# Redesigning a nanobody against an Oxalobacter thiol:disulfide interchange protein

The starting design is a nanobody set against a thiol:disulfide interchange protein from Oxalobacter, possibly a single domain of it.

Target: MEKIGLPKELAIKIVKGDGKRVIALFADPNCHYCQQFEKNLEDVNNVTVYVFPYNILSVDSMHLSHAIWCSPDPAKAWENWMLRKERPDAPSAECVFPNDKILELGAELKVRATPTIYFADGSRVEGAIPAQGMEEKFAAIQSA

Starting nanobody: EVQLVESGGGLVQAGGSLRLSCVASGITVSNSFLAWYRQPPGNERDWVATILLAIIAYADSVKGRFTVSRDNAKNTLYLQMNSLEPEDTATYYCWDDDNEIWGQGTLVTVSS

Folding the sequences together gives this model.
Amino acid sequence: MEKIGLPKELAIKIVKGDGKRVIALFADPNCHYCQQFEKNLEDVNNVTVYVFPYNILSVDSMHLSHAIWCSPDPAKAWENWMLRKERPDAPSAECVFPNDKILELGAELKVRATPTIYFADGSRVEGAIPAQGMEEKFAAIQSA
Amino acid sequence: EVQLVESGGGLVQAGGSLRLSCVASGITVSNSFLAWYRQPPGNERDWVATILLAIIAYADSVKGRFTVSRDNAKNTLYLQMNSLEPEDTATYYCWDDDNEIWGQGTLVTVSS
Repeated sequence: MEKIGLPKELAIKIVKGDGKRVIALFADPNCHYCQQFEKNLEDVNNVTVYVFPYNILSVDSMHLSHAIWCSPDPAKAWENWMLRKERPDAPSAECVFPNDKILELGAELKVRATPTIYFADGSRVEGAIPAQGMEEKFAAIQSA
Repeated sequence: EVQLVESGGGLVQAGGSLRLSCVASGITVSNSFLAWYRQPPGNERDWVATILLAIIAYADSVKGRFTVSRDNAKNTLYLQMNSLEPEDTATYYCWDDDNEIWGQGTLVTVSS
């Protein structure tokens, strides 16, 4: 299975509540708007978020994403950093973070801003959409 | 219970086309993390394509020839295979990544 192609191997899965509403998120951990989006998500329940750590702002973003990825609980490490600036321990030498593959995916999708959020109706939103906007998107998708 | 049922396989000459279907139950295809794999005779399963929301990725060997799509009303994932080559001969499987469930597969044979 060396040819497992992603994106499962490129995303941190975060489940809130029953997780039935699904989004994908391209986010840089040092992006202020990405951090604001994480705060907005605190008011959104019953969602699964697939986070693609998209390190376009700095070398520190890559190191931080690597440490988060390689932590014992990447979902919690991501949230701890984005909400509380709690930096995880350095990753072990054996743990490889697929930074280049995530950058390639973002380039193919023409992701040029963070945060970029994908919804189940095939649309995407650039920017830190507030919780009310998230709920409006989900309601429109469910009624369709 | 999650079930995936593939169909549409068959015998086709090189250069031909087939469309495979994966009918899902127990999940909603529009917001599921799904993939196509294939297993050539006597070989391991190889990744073919993945779909999550509007994010679609393809193995290099099939880019430009294969297209993934879905019909949400029928809760069905499709693989449109064009310009088929003998090396595309394999059993094709639908995979639900979150539940780790395989379908039973559908055989595609491409004759030269």

Numbering runs sequentially along each chain, not by an antibody scheme. The nanobody's CDR2 lies across a largely nonpolar surface that includes the target's V22, A24, Y50, F52 and Y118. CDR1 touches the target's P7 and K20, acidic CDR3 residues pair with the target's K8 and K13, and the framework meets the target's N-terminus.

Nothing here is measured: the structures are computed, and each effect on binding reflects how a prediction model judges the interface. Every round alters the nanobody and is compared with the working design, the best so far.

1. What does L53→Y do? This CDR2 leucine rests on the target's V22, I23, A24, Y118, F119 and A120. Prediction: the variant scores far below the starting design and has no reliable pose. Tyrosine's bulk or its hydroxyl may be awkward on this nonpolar patch.

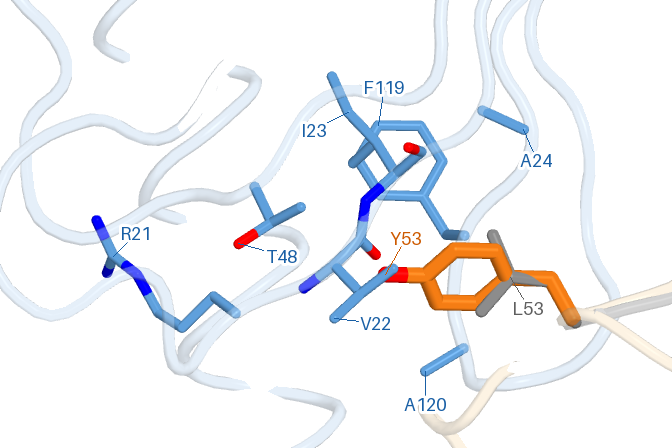
L53→Y near the target's V22, A24 and F119, with the old side chain gray, the new one orange and target residues blue. In every panel, a dashed line is a polar contact in that particular model; the text follows the consensus of the predictions, so the two can differ.

2. How does F33→V + I55→G fare? F33 touches the target's P7 and Y50, and I55 its F52, L105, L109 and Y118. Prediction: binding is expected to be much weaker, and placement becomes uncertain. Both substitutions remove hydrophobic surface, so either could be responsible.

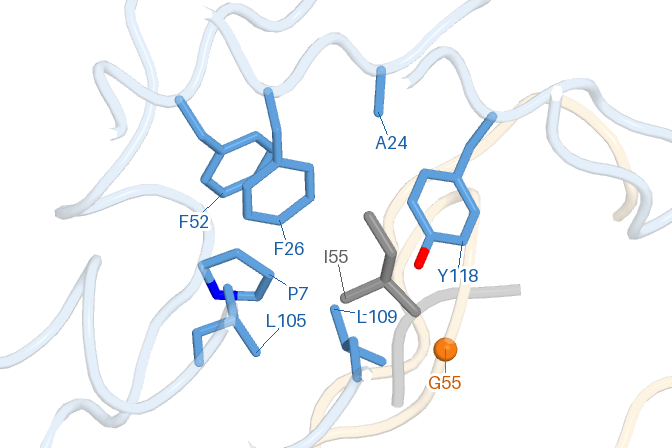
I55→G beside the target's F52, L105, L109 and Y118.

3. What about L52→A, where the leucine leans on the target's Y50? Prediction: the modelled interface deteriorates sharply, leaving no convincing pose. Alanine is probably too short to cover the tyrosine ring.

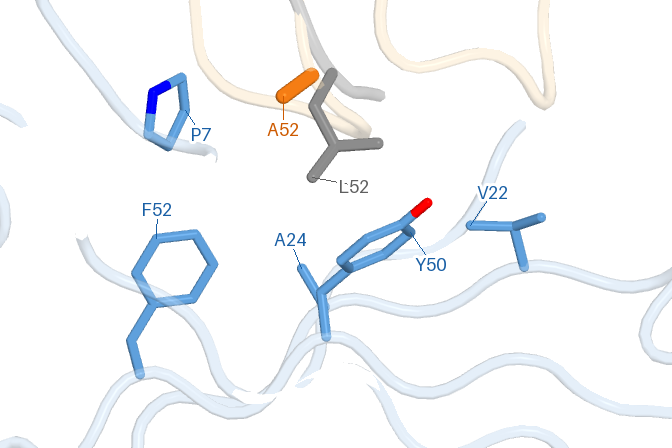
L52→A near the target's A24 and Y50.

4. What follows from I55→Y + D98→E? I55 sits among the target's F52, L105, L109 and Y118, while D98 forms a salt bridge with its K13 and a hydrogen bond with its Y50. Prediction: the pair is highly damaging, and the model cannot place the nanobody reliably. Tyrosine may crowd the pocket, though glutamate's part cannot be separated.

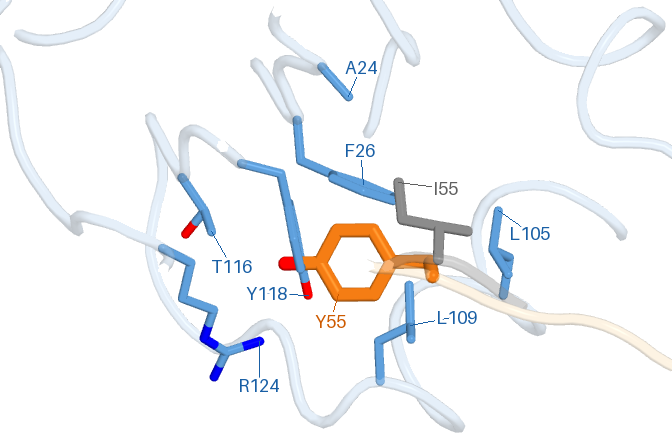
I55→Y among the target's F26, L105, L109 and Y118.

5. How does S30→W + L53→V compare? S30 grazes the target's A120, and L53 covers the patch around its V22 and F119. Prediction: it scores far below the working design, with no settled pose. Tryptophan may intrude, valine may fall short, or both.

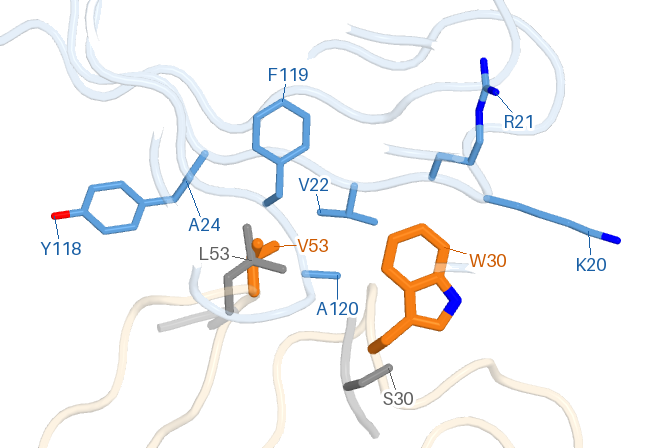
S30→W + L53→V near the target's K20, V22, F119 and A120.

6. And S30→L alone, at that glancing contact with the target's A120? Prediction: the variant binds more weakly in the model, and its position is uncertain. This edge may suit a small polar residue, but the contacts offer little explanation.

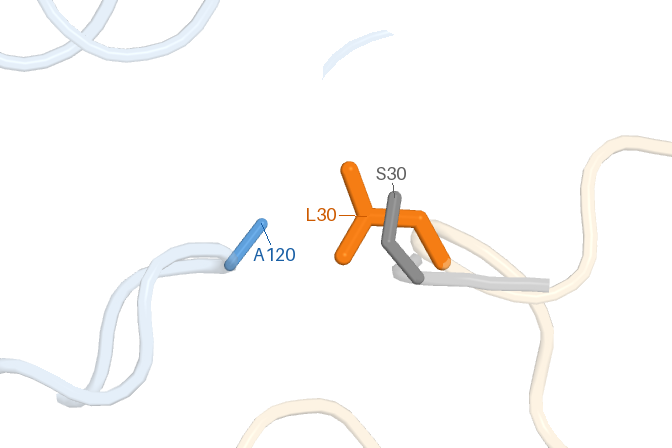
S30→L beside the target's A120.

7. What comes of E100→D, where the glutamate forms a salt bridge with the target's K8? Prediction: it scores below the working design and lacks a dependable pose. Aspartate keeps the charge but is a carbon shorter, so reach may matter.

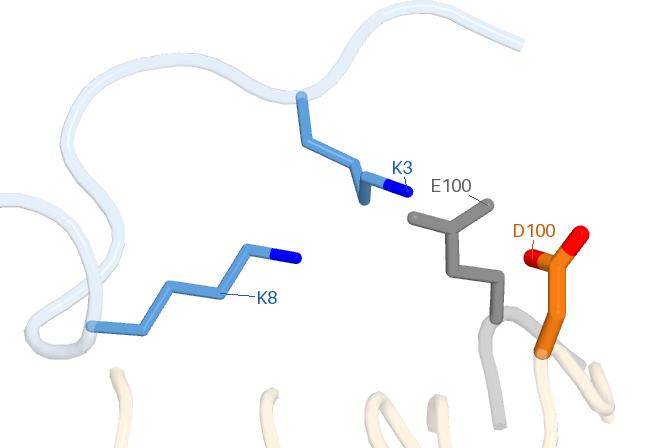
E100→D near the target's K3 and K8.

8. What is the effect of F33→H + D97→S? F33 lies against the target's P7 and Y50, and D97 pairs with its K8. Prediction: the modelled interface deteriorates badly, and no clear pose emerges. A more polar ring and a lost charge are both plausible causes.

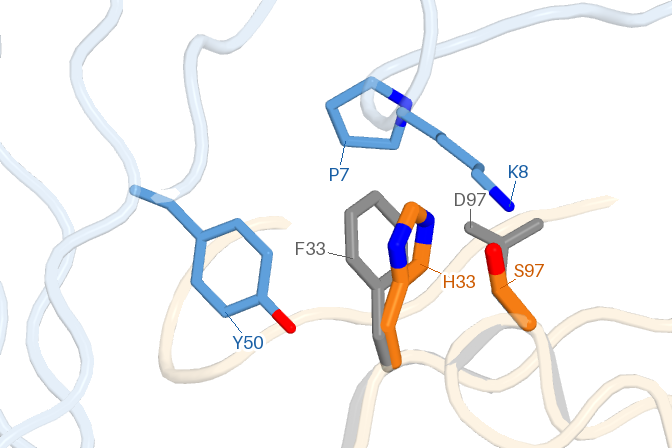
F33→H + D97→S around the target's P7, K8 and Y50.

9. Where does D98→M lead? The aspartate bonds to the target's K13 and Y50. Prediction: the variant is expected to bind far more tightly, and becomes the working design. M98 settles against the target's V22 and Y50, while the nanobody's D97 takes over the salt bridge to K13 and its N31 reaches the target's A120. Methionine apparently adds nonpolar packing while a neighbour preserves the charge pair.

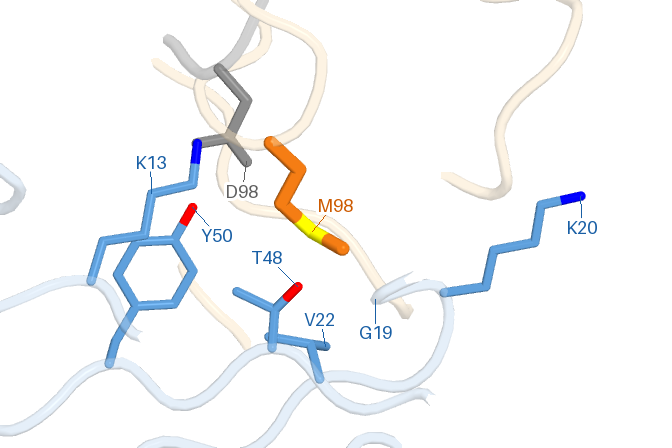
D98→M near the target's K13, V22 and Y50.

10. What does L53→F do on the patch where leucine meets the target's V22, I23, A24 and Y118 through A120? Prediction: the modelled interface improves, and F53 is carried forward. The ring touches the same residues, probably filling the space better, which makes the hydroxyl the likelier problem in round 1. Elsewhere, the nanobody's Y58 gains a backbone hydrogen bond to the target's K101, while its F33 and W47 lose some N-terminal contacts.

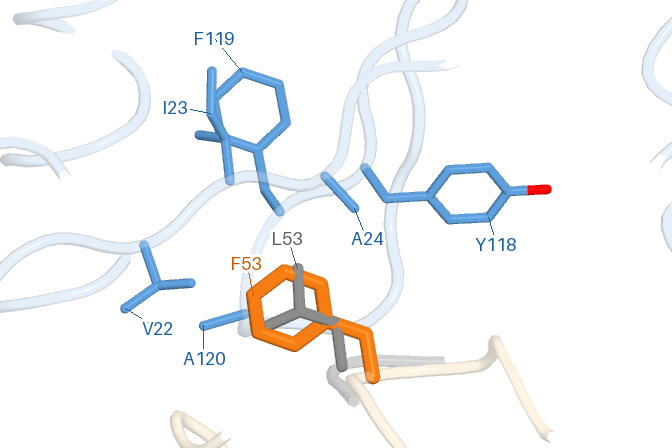
L53→F against the target's V22, I23, Y118 and F119.

11. How about A35→M, at a position with no persistent target contact? Prediction: it scores below the working design. Methionine only brushes the target's K8, and the nanobody's Y37 loses a hydrogen bond to the target's E9. The added bulk may disturb its neighbours for little return.

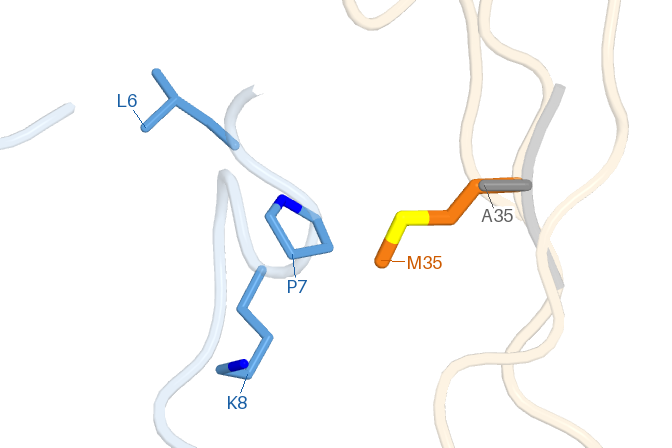
A35→M near the target's L6, P7 and K8.

12. What happens with F53→R, where the ring lies on the target's V22 through A24 and Y118 through A120? Prediction: much weaker binding is expected, with no trustworthy pose. Burying a charge on this nonpolar patch is probably costly.

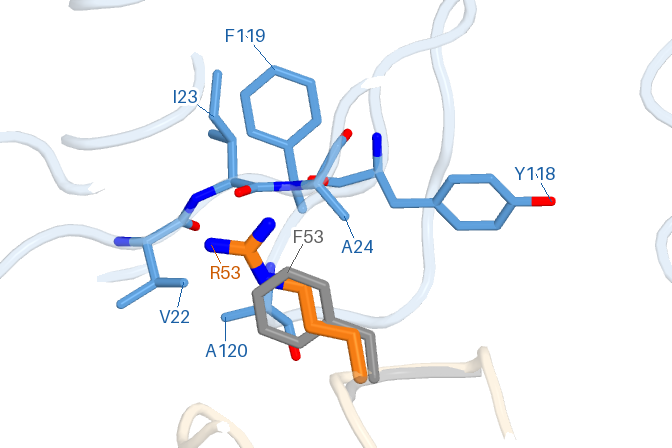
F53→R near the target's V22, Y118 and F119.

13. How does Y58→W + A59→Q turn out? Y58 makes a backbone hydrogen bond to the target's K101, which A59 just skims. Prediction: the modelled interface deteriorates. W58 keeps that bond, Q59 finds no lasting partner, and the nanobody's Y37 loses its bond to the target's E9. The contacts do not show which substitution is responsible.

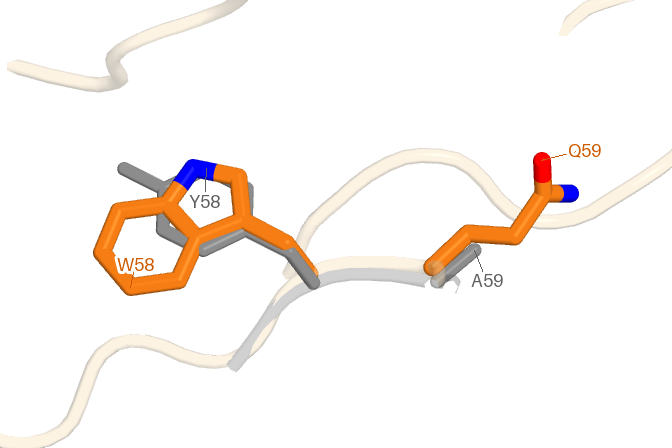
Y58→W + A59→Q, with no target residue close enough to be drawn.

14. What of F53→D, on the patch around the target's V22 and F119? Prediction: it is severely damaging, and the pose becomes unreliable. With both charges faring poorly, the site seems to need hydrophobic surface.

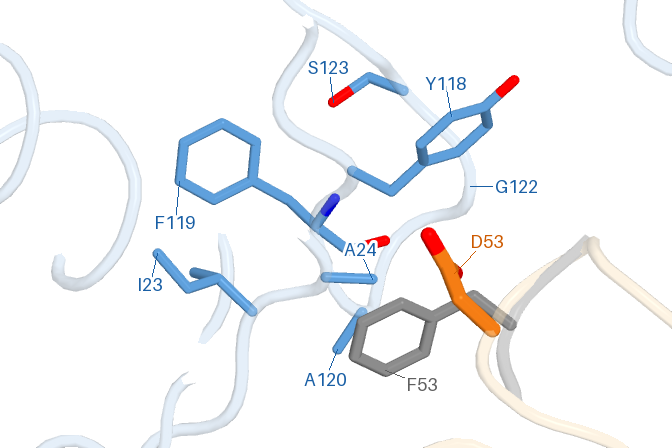
F53→D near the target's I23, Y118, F119 and A120.

15. What results from D97→Y + E100→Q? Both acids now pair with the target's K13, and D97 also hydrogen-bonds to its Y50. Prediction: the variant scores far below the working design and cannot be placed with confidence. Removing both charges probably leaves K13 unpaired, although tyrosine's size could contribute.

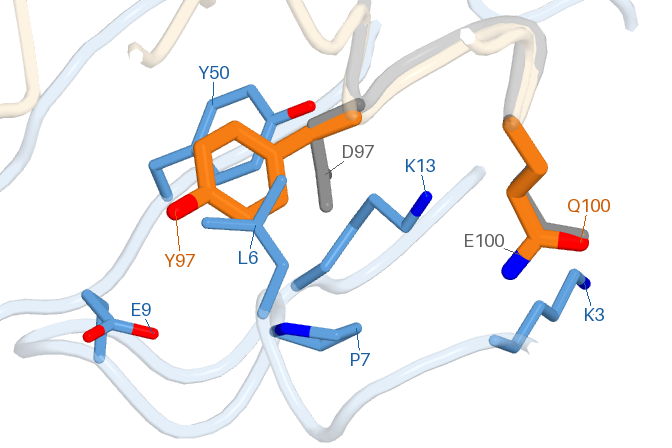
D97→Y + E100→Q around the target's E9, K13 and Y50.

16. How does L52→Q play out against the target's Y50, the leucine's partner? Prediction: the variant is expected to bind far more weakly, with no firm pose. Glutamine is similar in size but polar, so this and round 3 suggest that both bulk and hydrophobicity count.

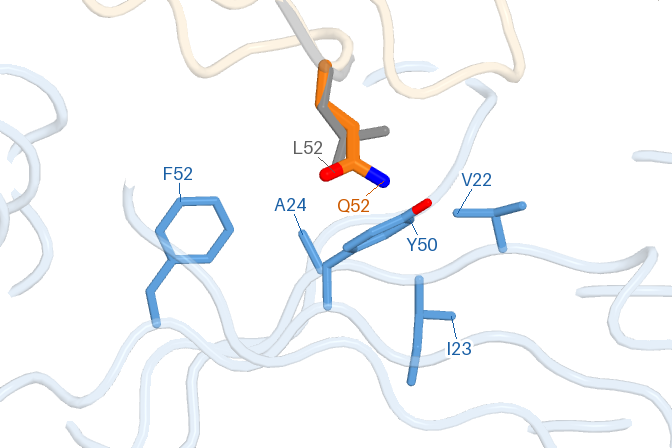
L52→Q near the target's V22, A24 and Y50.

17. What does W95→F + E100→R bring? W95 rests on the target's L6, and E100 pairs with its K13. Prediction: the modelled interface deteriorates greatly. Neither new residue holds a target contact. Arginine may be repelled by the lysine and the smaller ring may miss L6, but their shares are unknown.

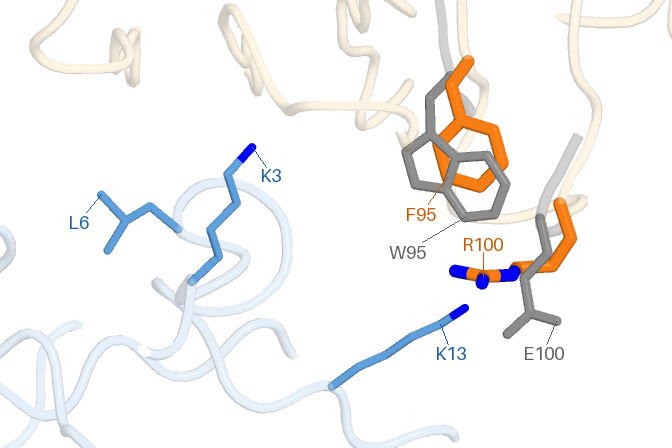
W95→F + E100→R near the target's K3, L6 and K13.

18. What is the effect of T50→L + I55→V? T50 only grazes the target's E9, while I55 contacts its F26, F52, L105, L109 and Y118. Prediction: the pair is advantageous, and both substitutions enter the working design. L50 packs against the target's E9 and L10, and V55 keeps isoleucine's partners. The nanobody's L52 gains the target's A24 as F53 loses it, and M98 leaves the target's Y50. Leucine's added packing may explain the gain, but neither substitution is tested alone.

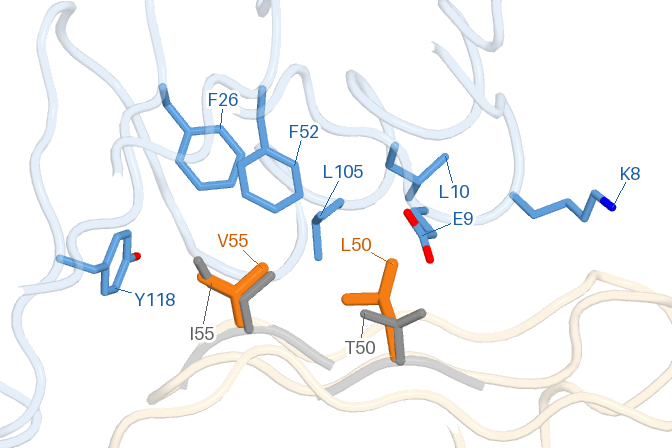
T50→L + I55→V near the target's E9, L10, F52 and Y118.

The best design overall carries T50→L + L53→F + I55→V + D98→M. It scores far above the start, and its predicted interface is confident.

Final nanobody: EVQLVESGGGLVQAGGSLRLSCVASGITVSNSFLAWYRQPPGNERDWVALILFAVIAYADSVKGRFTVSRDNAKNTLYLQMNSLEPEDTATYYCWDDMNEIWGQGTLVTVSS

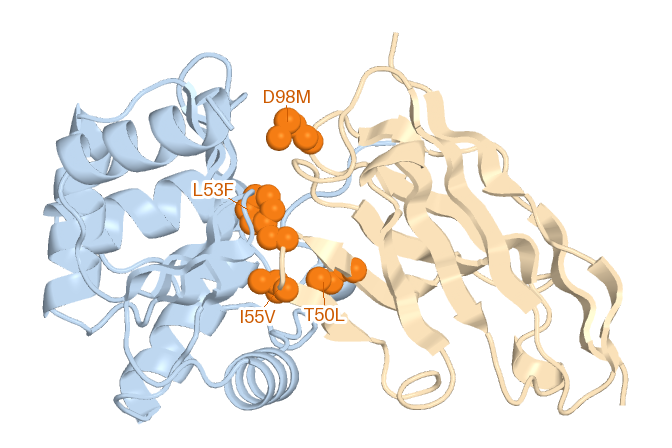
The final complex, with the target pale blue, the nanobody pale orange and the side chains that differ from the start as orange spheres.

So what does this target want? The predictions favor a hydrophobic CDR2: leucine at 52 against the target's A24 and Y50, and phenylalanine at 53 on the patch around its V22 and F119. A branched nonpolar residue at 55 suits the pocket beside the target's F52 and Y118, with valine there and leucine at 50 supported only as a pair.

In CDR3, the predictions favor methionine at 98, against the target's V22, with D97 and E100 kept acidic beside its K13. The nanobody's F33 and W95 also look worth keeping, though they change only alongside other substitutions. The models argue against charge or tyrosine at 53, a small or polar residue at 52, a shorter acid at 100, and added bulk at 30 or 35.